# Fitting a Small Binder to a Lysine-Rich Face: A CHRD Domain Workshop

The target is a CHRD domain-containing protein from Alteromonadaceae.

Target sequence: MRKHYLLLLSALLTTPLVINQAMAHGNTEPVHGGVVKIVGEYSFEMKAQGKEVSVWVFYDGEPLNASDLQLRLKVKGKGRKEVVTIPAREANEFTGPLDLAGIEQVLAMLTLEDGVSKIVGKYKL

Starting binder, 88 residues: GKVRKISFEEFLEKYGDELKDIFEMEDDYSPEEAARKVEAMRAGPEAYFEALQKDPDVEKYTFEDDDGNIVEFFVDDDGKIFVFVVEQ

Predicted starting complex, target first:
């Protein structure tokens, strides 16, 4: 039952969040030339190239395994509002077709291995 | 930052818009399902927990608010909802 996983995972996911927020953009160096967003111990790096978007995901600076996870993006702007699932490509990278032209906001939701824990970052473009 | 536990009522007052956006991402089946979850949340934590039982896709969230605070939200096996805010 999915409820049993909540108790086990809640204990694992209640670790205090220690992040380097005092030095927001300056201390979070992108690895791939994208924009980094930190949410607790997790971080996203997002980069758009043409009509593709890439997102790399990290835990405490260490790359996660994208193939074990799910990434969804919600984009808003200029009358557009849509949610897309971005496929895992390799290592900690999710890459897929998405055109960010005219988009003003992106929500990134990473679903962890347990299938029920979600990490949500917000980009203002 | 300091960790602060807040009530479910305060959570909905401060973060209802973020929750709505998140529910719209999770409920990719239809706008009707998203609206149902929003109505369940408005009816209170017990009604919301019962809605999760029928479609148990969401158990814990961690997100950043507009002020840069980290918000964690989860539901235990008894349907009790816990909310923690990590302030800058």
């Amino acid at each position: 039952m999915r409820k049993h996983y909540l108790l086990l995972l809640s204990a694992l996911l209640t670790t205090p969040l220690v992040i380097n927020q005092a030095m927001a953009h300056g201390n979070t160096e992108p690895v791939h030339g994208g924009v980094v967003k930190i949410v607790g111990e997790y971080s996203f790096e997002m980069k758009a190239q043409g009509k593709e978007v890439s997102v790399w995901v990290f835990y405490d600076g260490e790359p996660l395994n994208a193939s074990d996870l799910q990434l969804r993006l919600k984009v808003k702007g200029k009358g557009r509002k849509e949610v897309v699932t971005i496929p895992a490509r390799e290592a900690n990278e999710f890459t897929g077709p998405l055109d960010l032209a005219g988009i003003e906001q992106v929500l990134a939701m990473l679903t962890l291995e347990d299938g029920v824990s979600k990490i949500v970052g917000k980009y203002k473009l | 930052g300091k960790v602060r536990k807040i009530s479910f009522e305060e959570f909905l007052e401060k973060y209802g818009d973020e929750l709505k956006d998140i529910f719209e991402m999770e409920d990719d089946y239809s706008p009707e399902e998203a609206a149902r979850k929003v109505e369940a949340m408005r009816a209170g934590p017990e009604a919301y927990f019962e809605a999760l039982q029928k479609d148990p896709d969401v158990e814990k969230y961690t997100f950043e608010d507009d002020d840069g605070n980290i918000v964690e939200f989860f539901v235990d096996d008894d349907g009790k909802i816990f909310v923690f805010v990590v302030e800058q």

The site is a patch of target strands and loops. It is rich in lysine (K74, K76, K81, K118, K122), with greasy residues (V83, L107, M109, V120) among the charges. Two parts of the binder do most of the work. Helix 1 and the loop after it bring D21, I22, E24, M25 and E26; strand 2, residues 59 to 64, pairs backbone to backbone with target V116, K118 and V120.

Poses and outcomes alike are computed: each variant is judged by how favorably a structure prediction model rates its interface, and nothing here is measured. Each round tests swaps on the parent, the best design so far.

## Round 1: F49I + K60R

Problem: F49, on helix 3, has no steady target contact. K60, on strand 2, lies against target S117 and shares backbone hydrogen bonds with V116 and K118. Does the F49I + K60R variant outperform the parent at binding?

Solution: Yes, it is predicted to outperform it by a large margin, and both swaps carry forward. R60 adds a hydrogen bond to S117 and keeps the backbone pairing with K118. Arginine's broader polar head may suit this spot, though F49I is never tested alone.

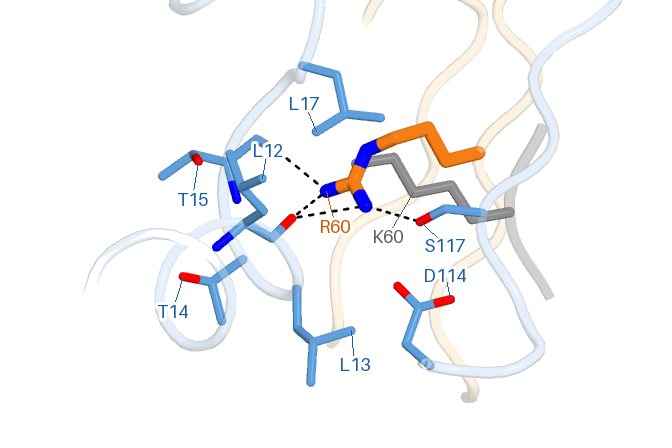
Close-up of K60R near target residues T15, L17 and S117, with the old side chain gray, the new one orange and the target blue. In every panel, a dashed line is a polar contact in that particular model; the discussion ignores those that don't recur across predictions.

## Round 2: M25W + I70T

Problem: M25, on helix 1, nestles among target R72, L73, K74, V83, L107 and M109, and its backbone hydrogen-bonds to R72. I70, on strand 3, rests on target V39. Is predicted binding lower or higher after M25W + I70T?

Solution: Much lower; the parent stays. The pose shifts, W25 touches only K74, K81 and V83, and T70 hydrogen-bonds to the backbone of G40. Tryptophan is probably too bulky for the space methionine fills, but I70T may share the blame.

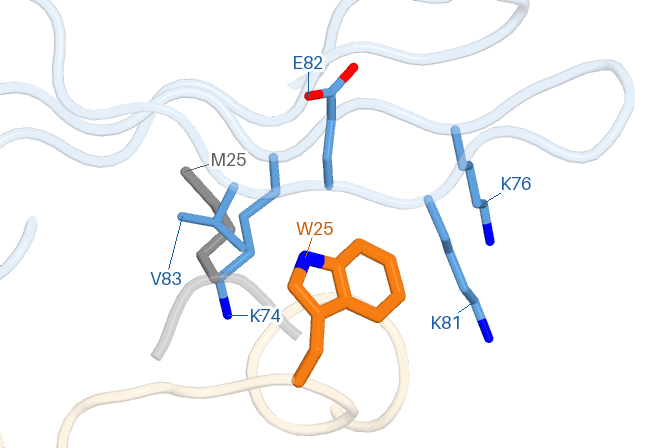
Close-up of M25W beside target residues K74, K81 and V83, with the old binder laid onto the new pose.

## Round 3: E26R + Y61N + F84L

Problem: E26, in the loop after helix 1, forms a salt bridge with target K118. Y61, on strand 2, lies against the same lysine. F84, on strand 4, has no steady target contact. Does the triple swap enhance predicted binding?

Solution: No, it is predicted to reduce binding sharply, so the parent stays. R26 reaches M109 and the backbone of V116 but sits close to K118, while N61 has only a marginal contact there. The likeliest problem is positive charge facing positive charge, with the lost tyrosine a possible second cause.

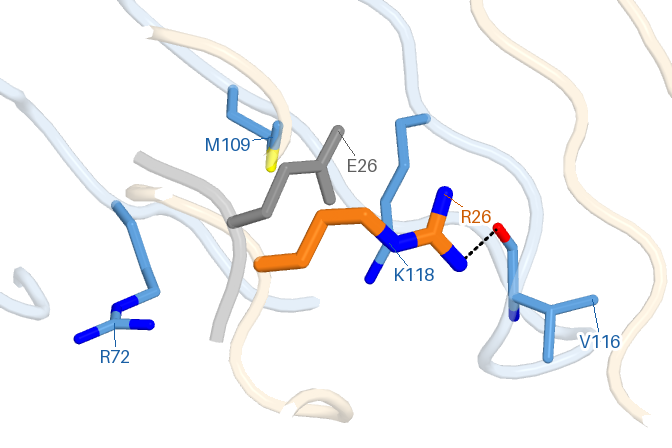
Close-up of E26R near target residues M109, V116 and K118.

## Round 4: E24H + E72I

Problem: E24, on helix 1, forms salt bridges with target K74 and K81. E72, on strand 3, has no steady contact. Does the E24H + E72I variant outperform the parent at binding?

Solution: No, it is predicted to underperform. H24 trades the salt bridges for a hydrogen bond to K74 and some contact with V83, while I72 still touches nothing steadily. The contacts don't show which swap does the harm. The parent is unchanged.

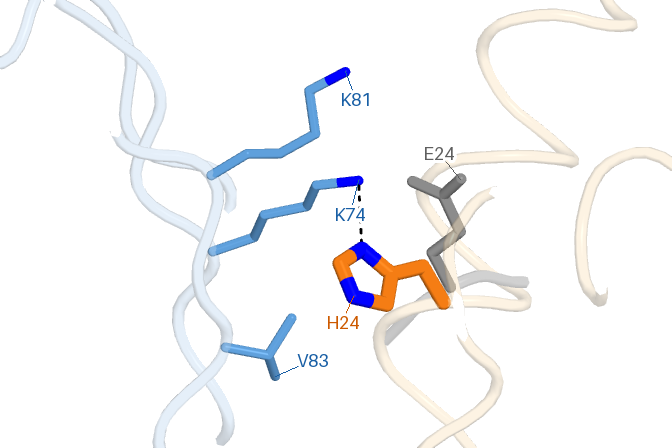
Close-up of E24H beside target residues K74, K81 and V83.

## Round 5: E24T + M25A + E26D

Problem: Three neighbors change together: E24 with its lysine salt bridges, M25 in its greasy surroundings, and E26 paired with target K118. Is predicted binding lower or higher afterwards?

Solution: Much lower; the parent stays. T24 only grazes K74 and V83. A25 keeps its backbone hydrogen bond to R72 but, of M25's side-chain contacts, holds only K74. D26 still pairs with K118. The most likely loss is methionine's greasy bulk, which alanine cannot replace, though the three swaps are not separated.

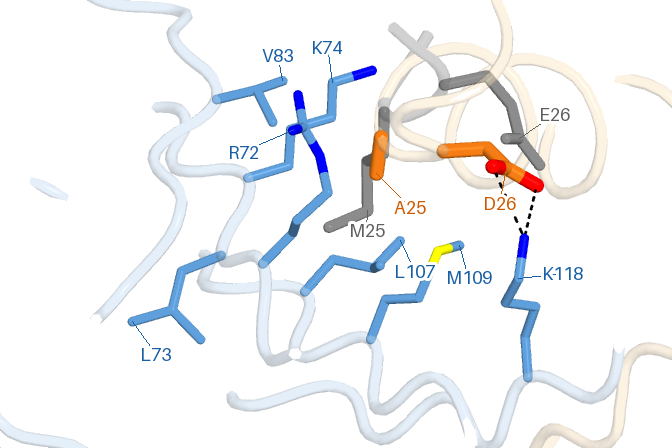
Close-up of M25A and E26D among target residues R72, V83, L107, M109 and K118.

## Round 6: E26D + E72F

Problem: E26 again pairs with target K118, and E72 still lacks a steady contact. Aspartate keeps the charge of glutamate on a shorter side chain. Does the E26D + E72F variant enhance predicted binding?

Solution: No, it is predicted to reduce binding, and the parent stays. D26 holds its salt bridge with K118, binder D28 gains one too, and F72 finds no steady contact. The pose shifts, but the contacts don't explain the loss.

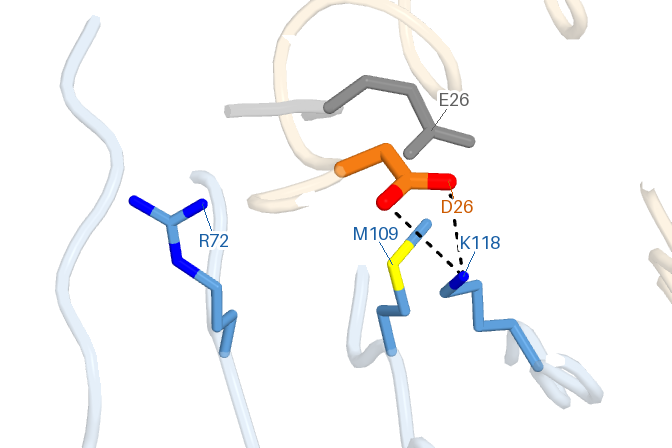
Close-up of E26D near target residues R72, M109 and K118.

## Round 7: I49F + R60K + E72Y

Problem: This round undoes both swaps of Round 1 and adds a tyrosine at position 72. In the parent, R60 hydrogen-bonds to target S117, while I49 and E72 have no steady contacts. Does the variant outperform the parent at binding?

Solution: No, it is predicted to underperform badly, and the parent stays. The model settles on no trustworthy placement, so new contacts can't be read. The result agrees with Round 1 in favoring the I49 and R60 pair, but E72Y may contribute.

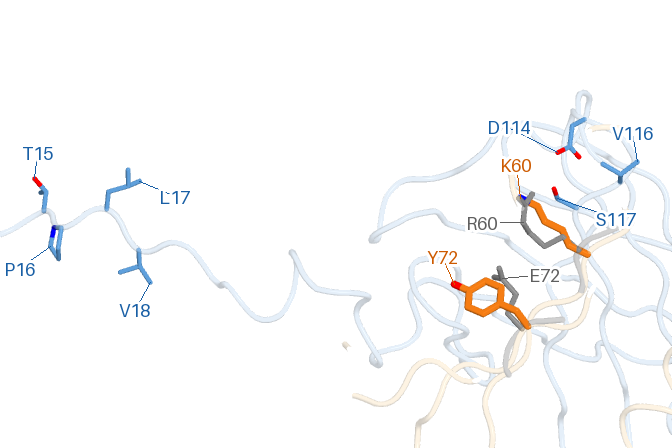
Close-up of R60K and E72Y near target residues T15, L17, V116 and S117.

## Round 8: E24Q + E59L

Problem: E24 holds salt bridges with target K74 and K81. E59, at the start of strand 2, has no steady contact in the parent. Is predicted binding lower or higher after E24Q + E59L?

Solution: Higher, and both swaps join the parent. Q24 keeps a hydrogen bond to K74 in place of the salt bridges, L59 lightly touches V116, and binder F74 now reaches L13. These modest changes don't clearly explain the gain, or say which swap earns it.

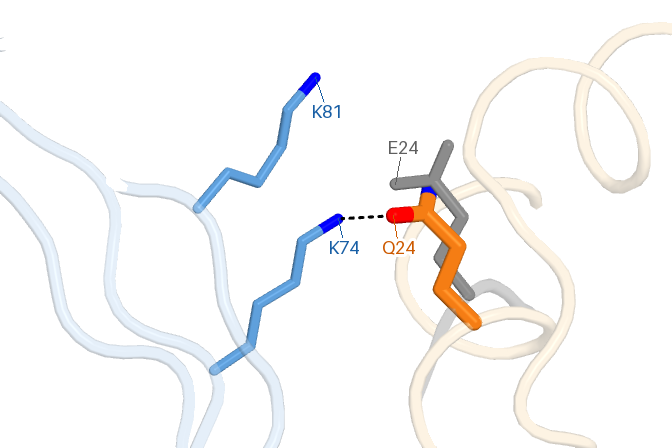
Close-up of E24Q beside target residues K74 and K81.

## Round 9: D17E + E64V

Problem: D17, on helix 1, has no steady target contact. E64, on strand 2, lies at the edge of target K37, I38, V39 and V120. Does the D17E + E64V variant enhance predicted binding?

Solution: No, it is predicted to reduce binding sharply; the parent stays. V64 does settle against V39, but I70 loses its contact there and F74 loses T14. Removing a negative charge near K37 may also cost something.

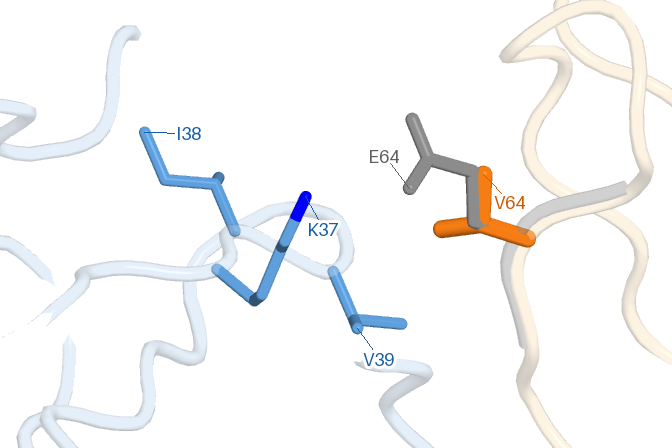
Close-up of E64V near target residues K37, I38 and V39.

## Round 10: V58I + Y61R

Problem: V58, in the loop before strand 2, touches target L13. Y61 lies against target K118. Does the V58I + Y61R variant outperform the parent at binding?

Solution: No, it is predicted to underperform by a wide margin, so the parent stays. R61 hydrogen-bonds to the backbone of V116 and still touches K118, but E26 loses its salt bridge with that lysine and R60 its hydrogen bond to S117. A positive charge beside K118 is a plausible cause.

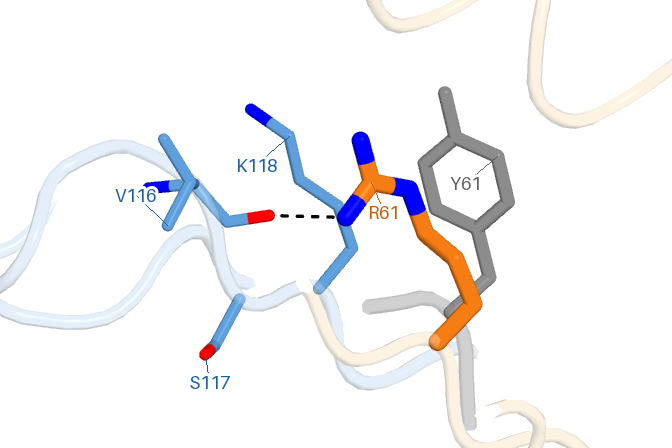
Close-up of Y61R near target residues V116, S117 and K118.

## Round 11: Q24E + D77K

Problem: Q24 hydrogen-bonds to target K74. D77, in a loop, lies at the fringe of S10 and T14. Is predicted binding lower or higher after Q24E + D77K?

Solution: Lower, and the parent stays. E24 regains a salt bridge with K74, while K77 has no steady contact. The restored salt bridge should help if anything, so the contacts leave the loss unexplained.

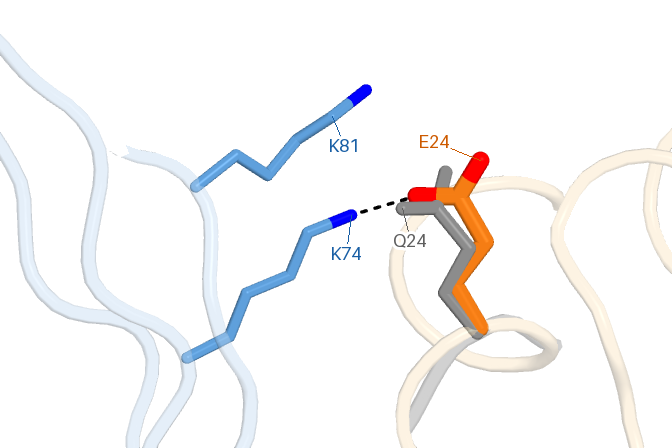
Close-up of Q24E beside target residues K74 and K81.

## Round 12: R60L + V86Y

Problem: R60 now hydrogen-bonds to S117 and the backbone of T15, and touches L17. V86, on strand 4, rests against target V18. Does the R60L + V86Y variant enhance predicted binding?

Solution: No, it is predicted to reduce binding sharply; the parent stays. The pose shifts, L60 keeps only backbone hydrogen bonds to S117 and K118, and Y86 loses V18. Leucine's side chain cannot hydrogen-bond, a likely part of the cost.

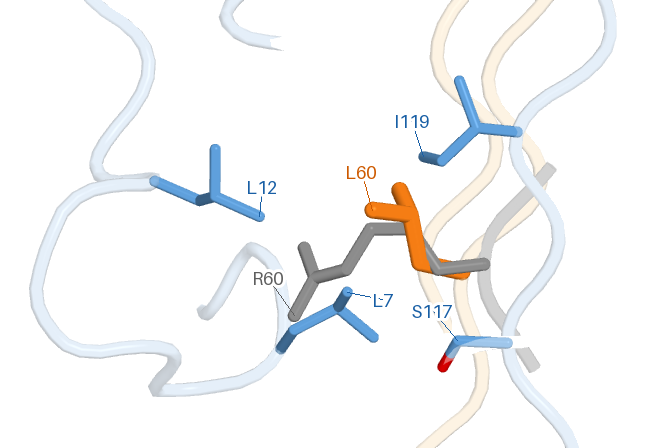
Close-up of R60L near target residues L12, S117 and I119, with the old binder laid onto the new pose.

## Round 13: D21L + M25Y

Problem: D21, on helix 1, forms salt bridges with target K74 and K76 and touches L107. M25 sits in its greasy surroundings next door. Does the D21L + M25Y variant outperform the parent at binding?

Solution: No, it is predicted to underperform greatly, and the parent stays. The model gives no reliable placement, so contacts can't be compared. Leucine cannot pair with the lysines as aspartate does, which probably hurts, but M25Y is not separated from it.

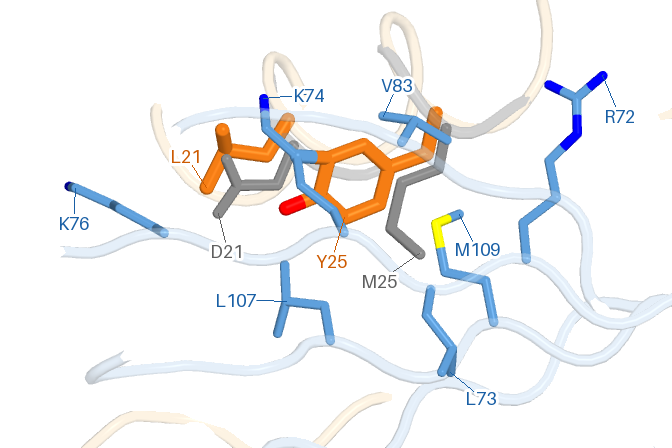
Close-up of D21L and M25Y among target residues K74, K76, V83, L107 and M109.

## Round 14: A40E + I49F + R60K

Problem: The reversal at positions 49 and 60 returns, now with A40E on helix 2. Neither A40 nor I49 has a steady contact, while R60 holds T15, L17 and S117. Is predicted binding lower or higher?

Solution: Much lower; the parent stays. The pose shifts, and K60 keeps backbone hydrogen bonds to S117 and K118 but loses the side-chain contacts. Lysine keeps the charge but not arginine's broader hydrogen-bonding head, which may matter here.

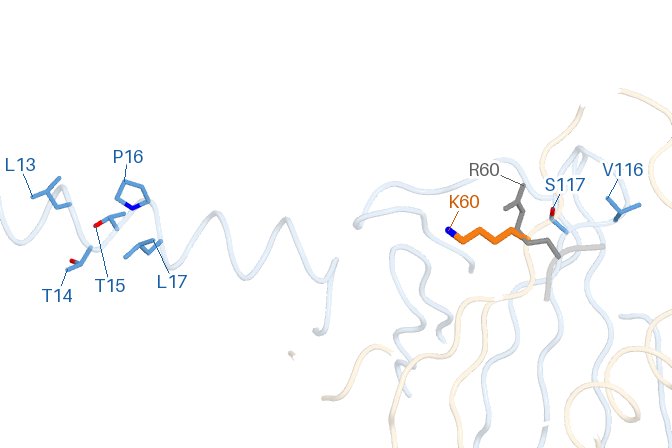
Close-up of R60K near target residues T15, L17, V116 and S117.

## Round 15: I22M + Q24E + E26D

Problem: I22, on helix 1, touches target V120. Q24 hydrogen-bonds to K74, and E26 pairs with K118. Does the triple swap enhance predicted binding?

Solution: Yes, it is predicted to enhance binding, and all three swaps join the parent. M22 reaches M109 as well as V120, E24 forms a salt bridge with K74, and D26 keeps K118 while its backbone hydrogen-bonds to R72. Methionine's longer, flexible side chain may help, but the three effects cannot be divided.

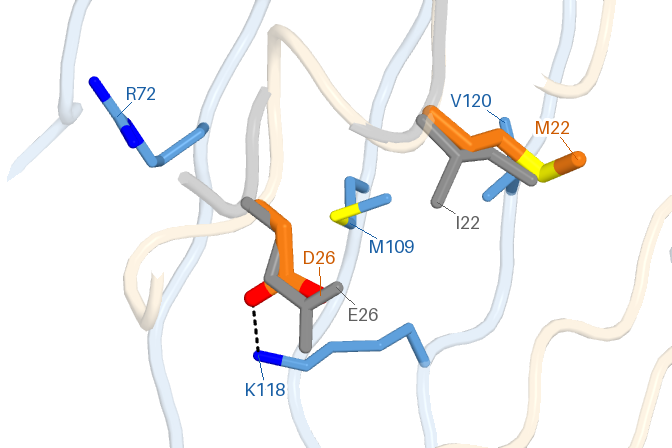
Close-up of I22M and E26D near target residues R72, M109, K118 and V120.

## Round 16: L59S + F63A

Problem: L59 lightly touches target V116, and F63, also on strand 2, sits at the edge of V39 and V120. Does the L59S + F63A variant outperform the parent at binding?

Solution: No, it is predicted to underperform badly, and the parent stays. S59 gains contact and backbone pairing with V116, and A63 touches V120, yet the pose shifts and M22 loses V120. Trimming two greasy side chains may weaken the fit, though the local contacts alone would not suggest it.

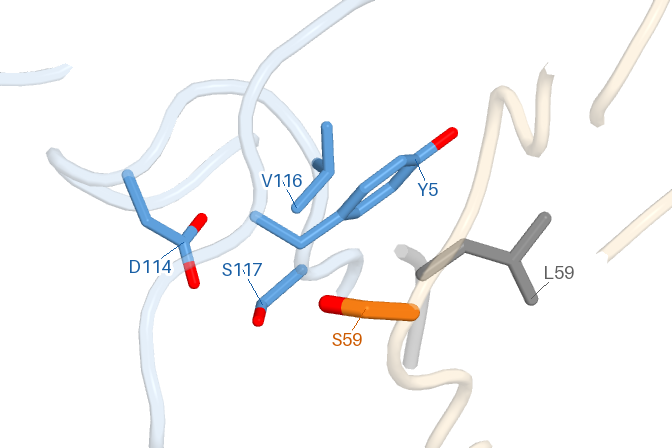
Close-up of L59S near target residues D114, V116 and S117, with the old binder laid onto the new pose.

## The design that remains

The best design is the parent from Round 15. It differs from the start by I22M, E26D, F49I, E59L and K60R, with position 24 back to glutamate, and is predicted to bind far better than the start.

Final sequence: GKVRKISFEEFLEKYGDELKDMFEMDDDYSPEEAARKVEAMRAGPEAYIEALQKDPDVLRYTFEDDDGNIVEFFVDDDGKIFVFVVEQ

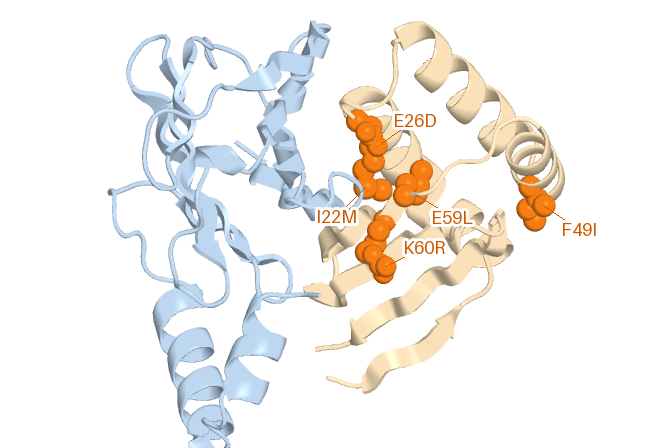
The whole final complex, target pale blue and binder pale orange, with the side chains that differ from the start as orange spheres.

## What this target wants from a binder

The predictions favor negative charge facing the lysines. D21 meets K74 and K76, and an acid at position 26 meets K118; arginine fails there, while aspartate loses in two combinations and wins in one. Position 24 is less settled: glutamate and glutamine each appear in winning designs, while histidine and threonine appear only in losing ones.

Position 25 favors methionine, which fits among L73, K74, L107 and M109. Tryptophan, alanine and tyrosine all lose there, always alongside other swaps. Methionine at 22 looks promising for reaching M109 and V120.

On strand 2, the predictions favor arginine at 60 near S117, ahead of lysine or leucine, although its gain and both reversals to lysine come with a change at 49. Tyrosine at 61 suits K118 better than asparagine or arginine does. Leucine at 59 and phenylalanine at 63 look worth keeping, on thinner evidence.

What to avoid is added positive charge near K118, a misfit at position 25, and greasy replacements for E72, all three of which lose in mixed company. A new contact alone is no guarantee: several losing variants gain one.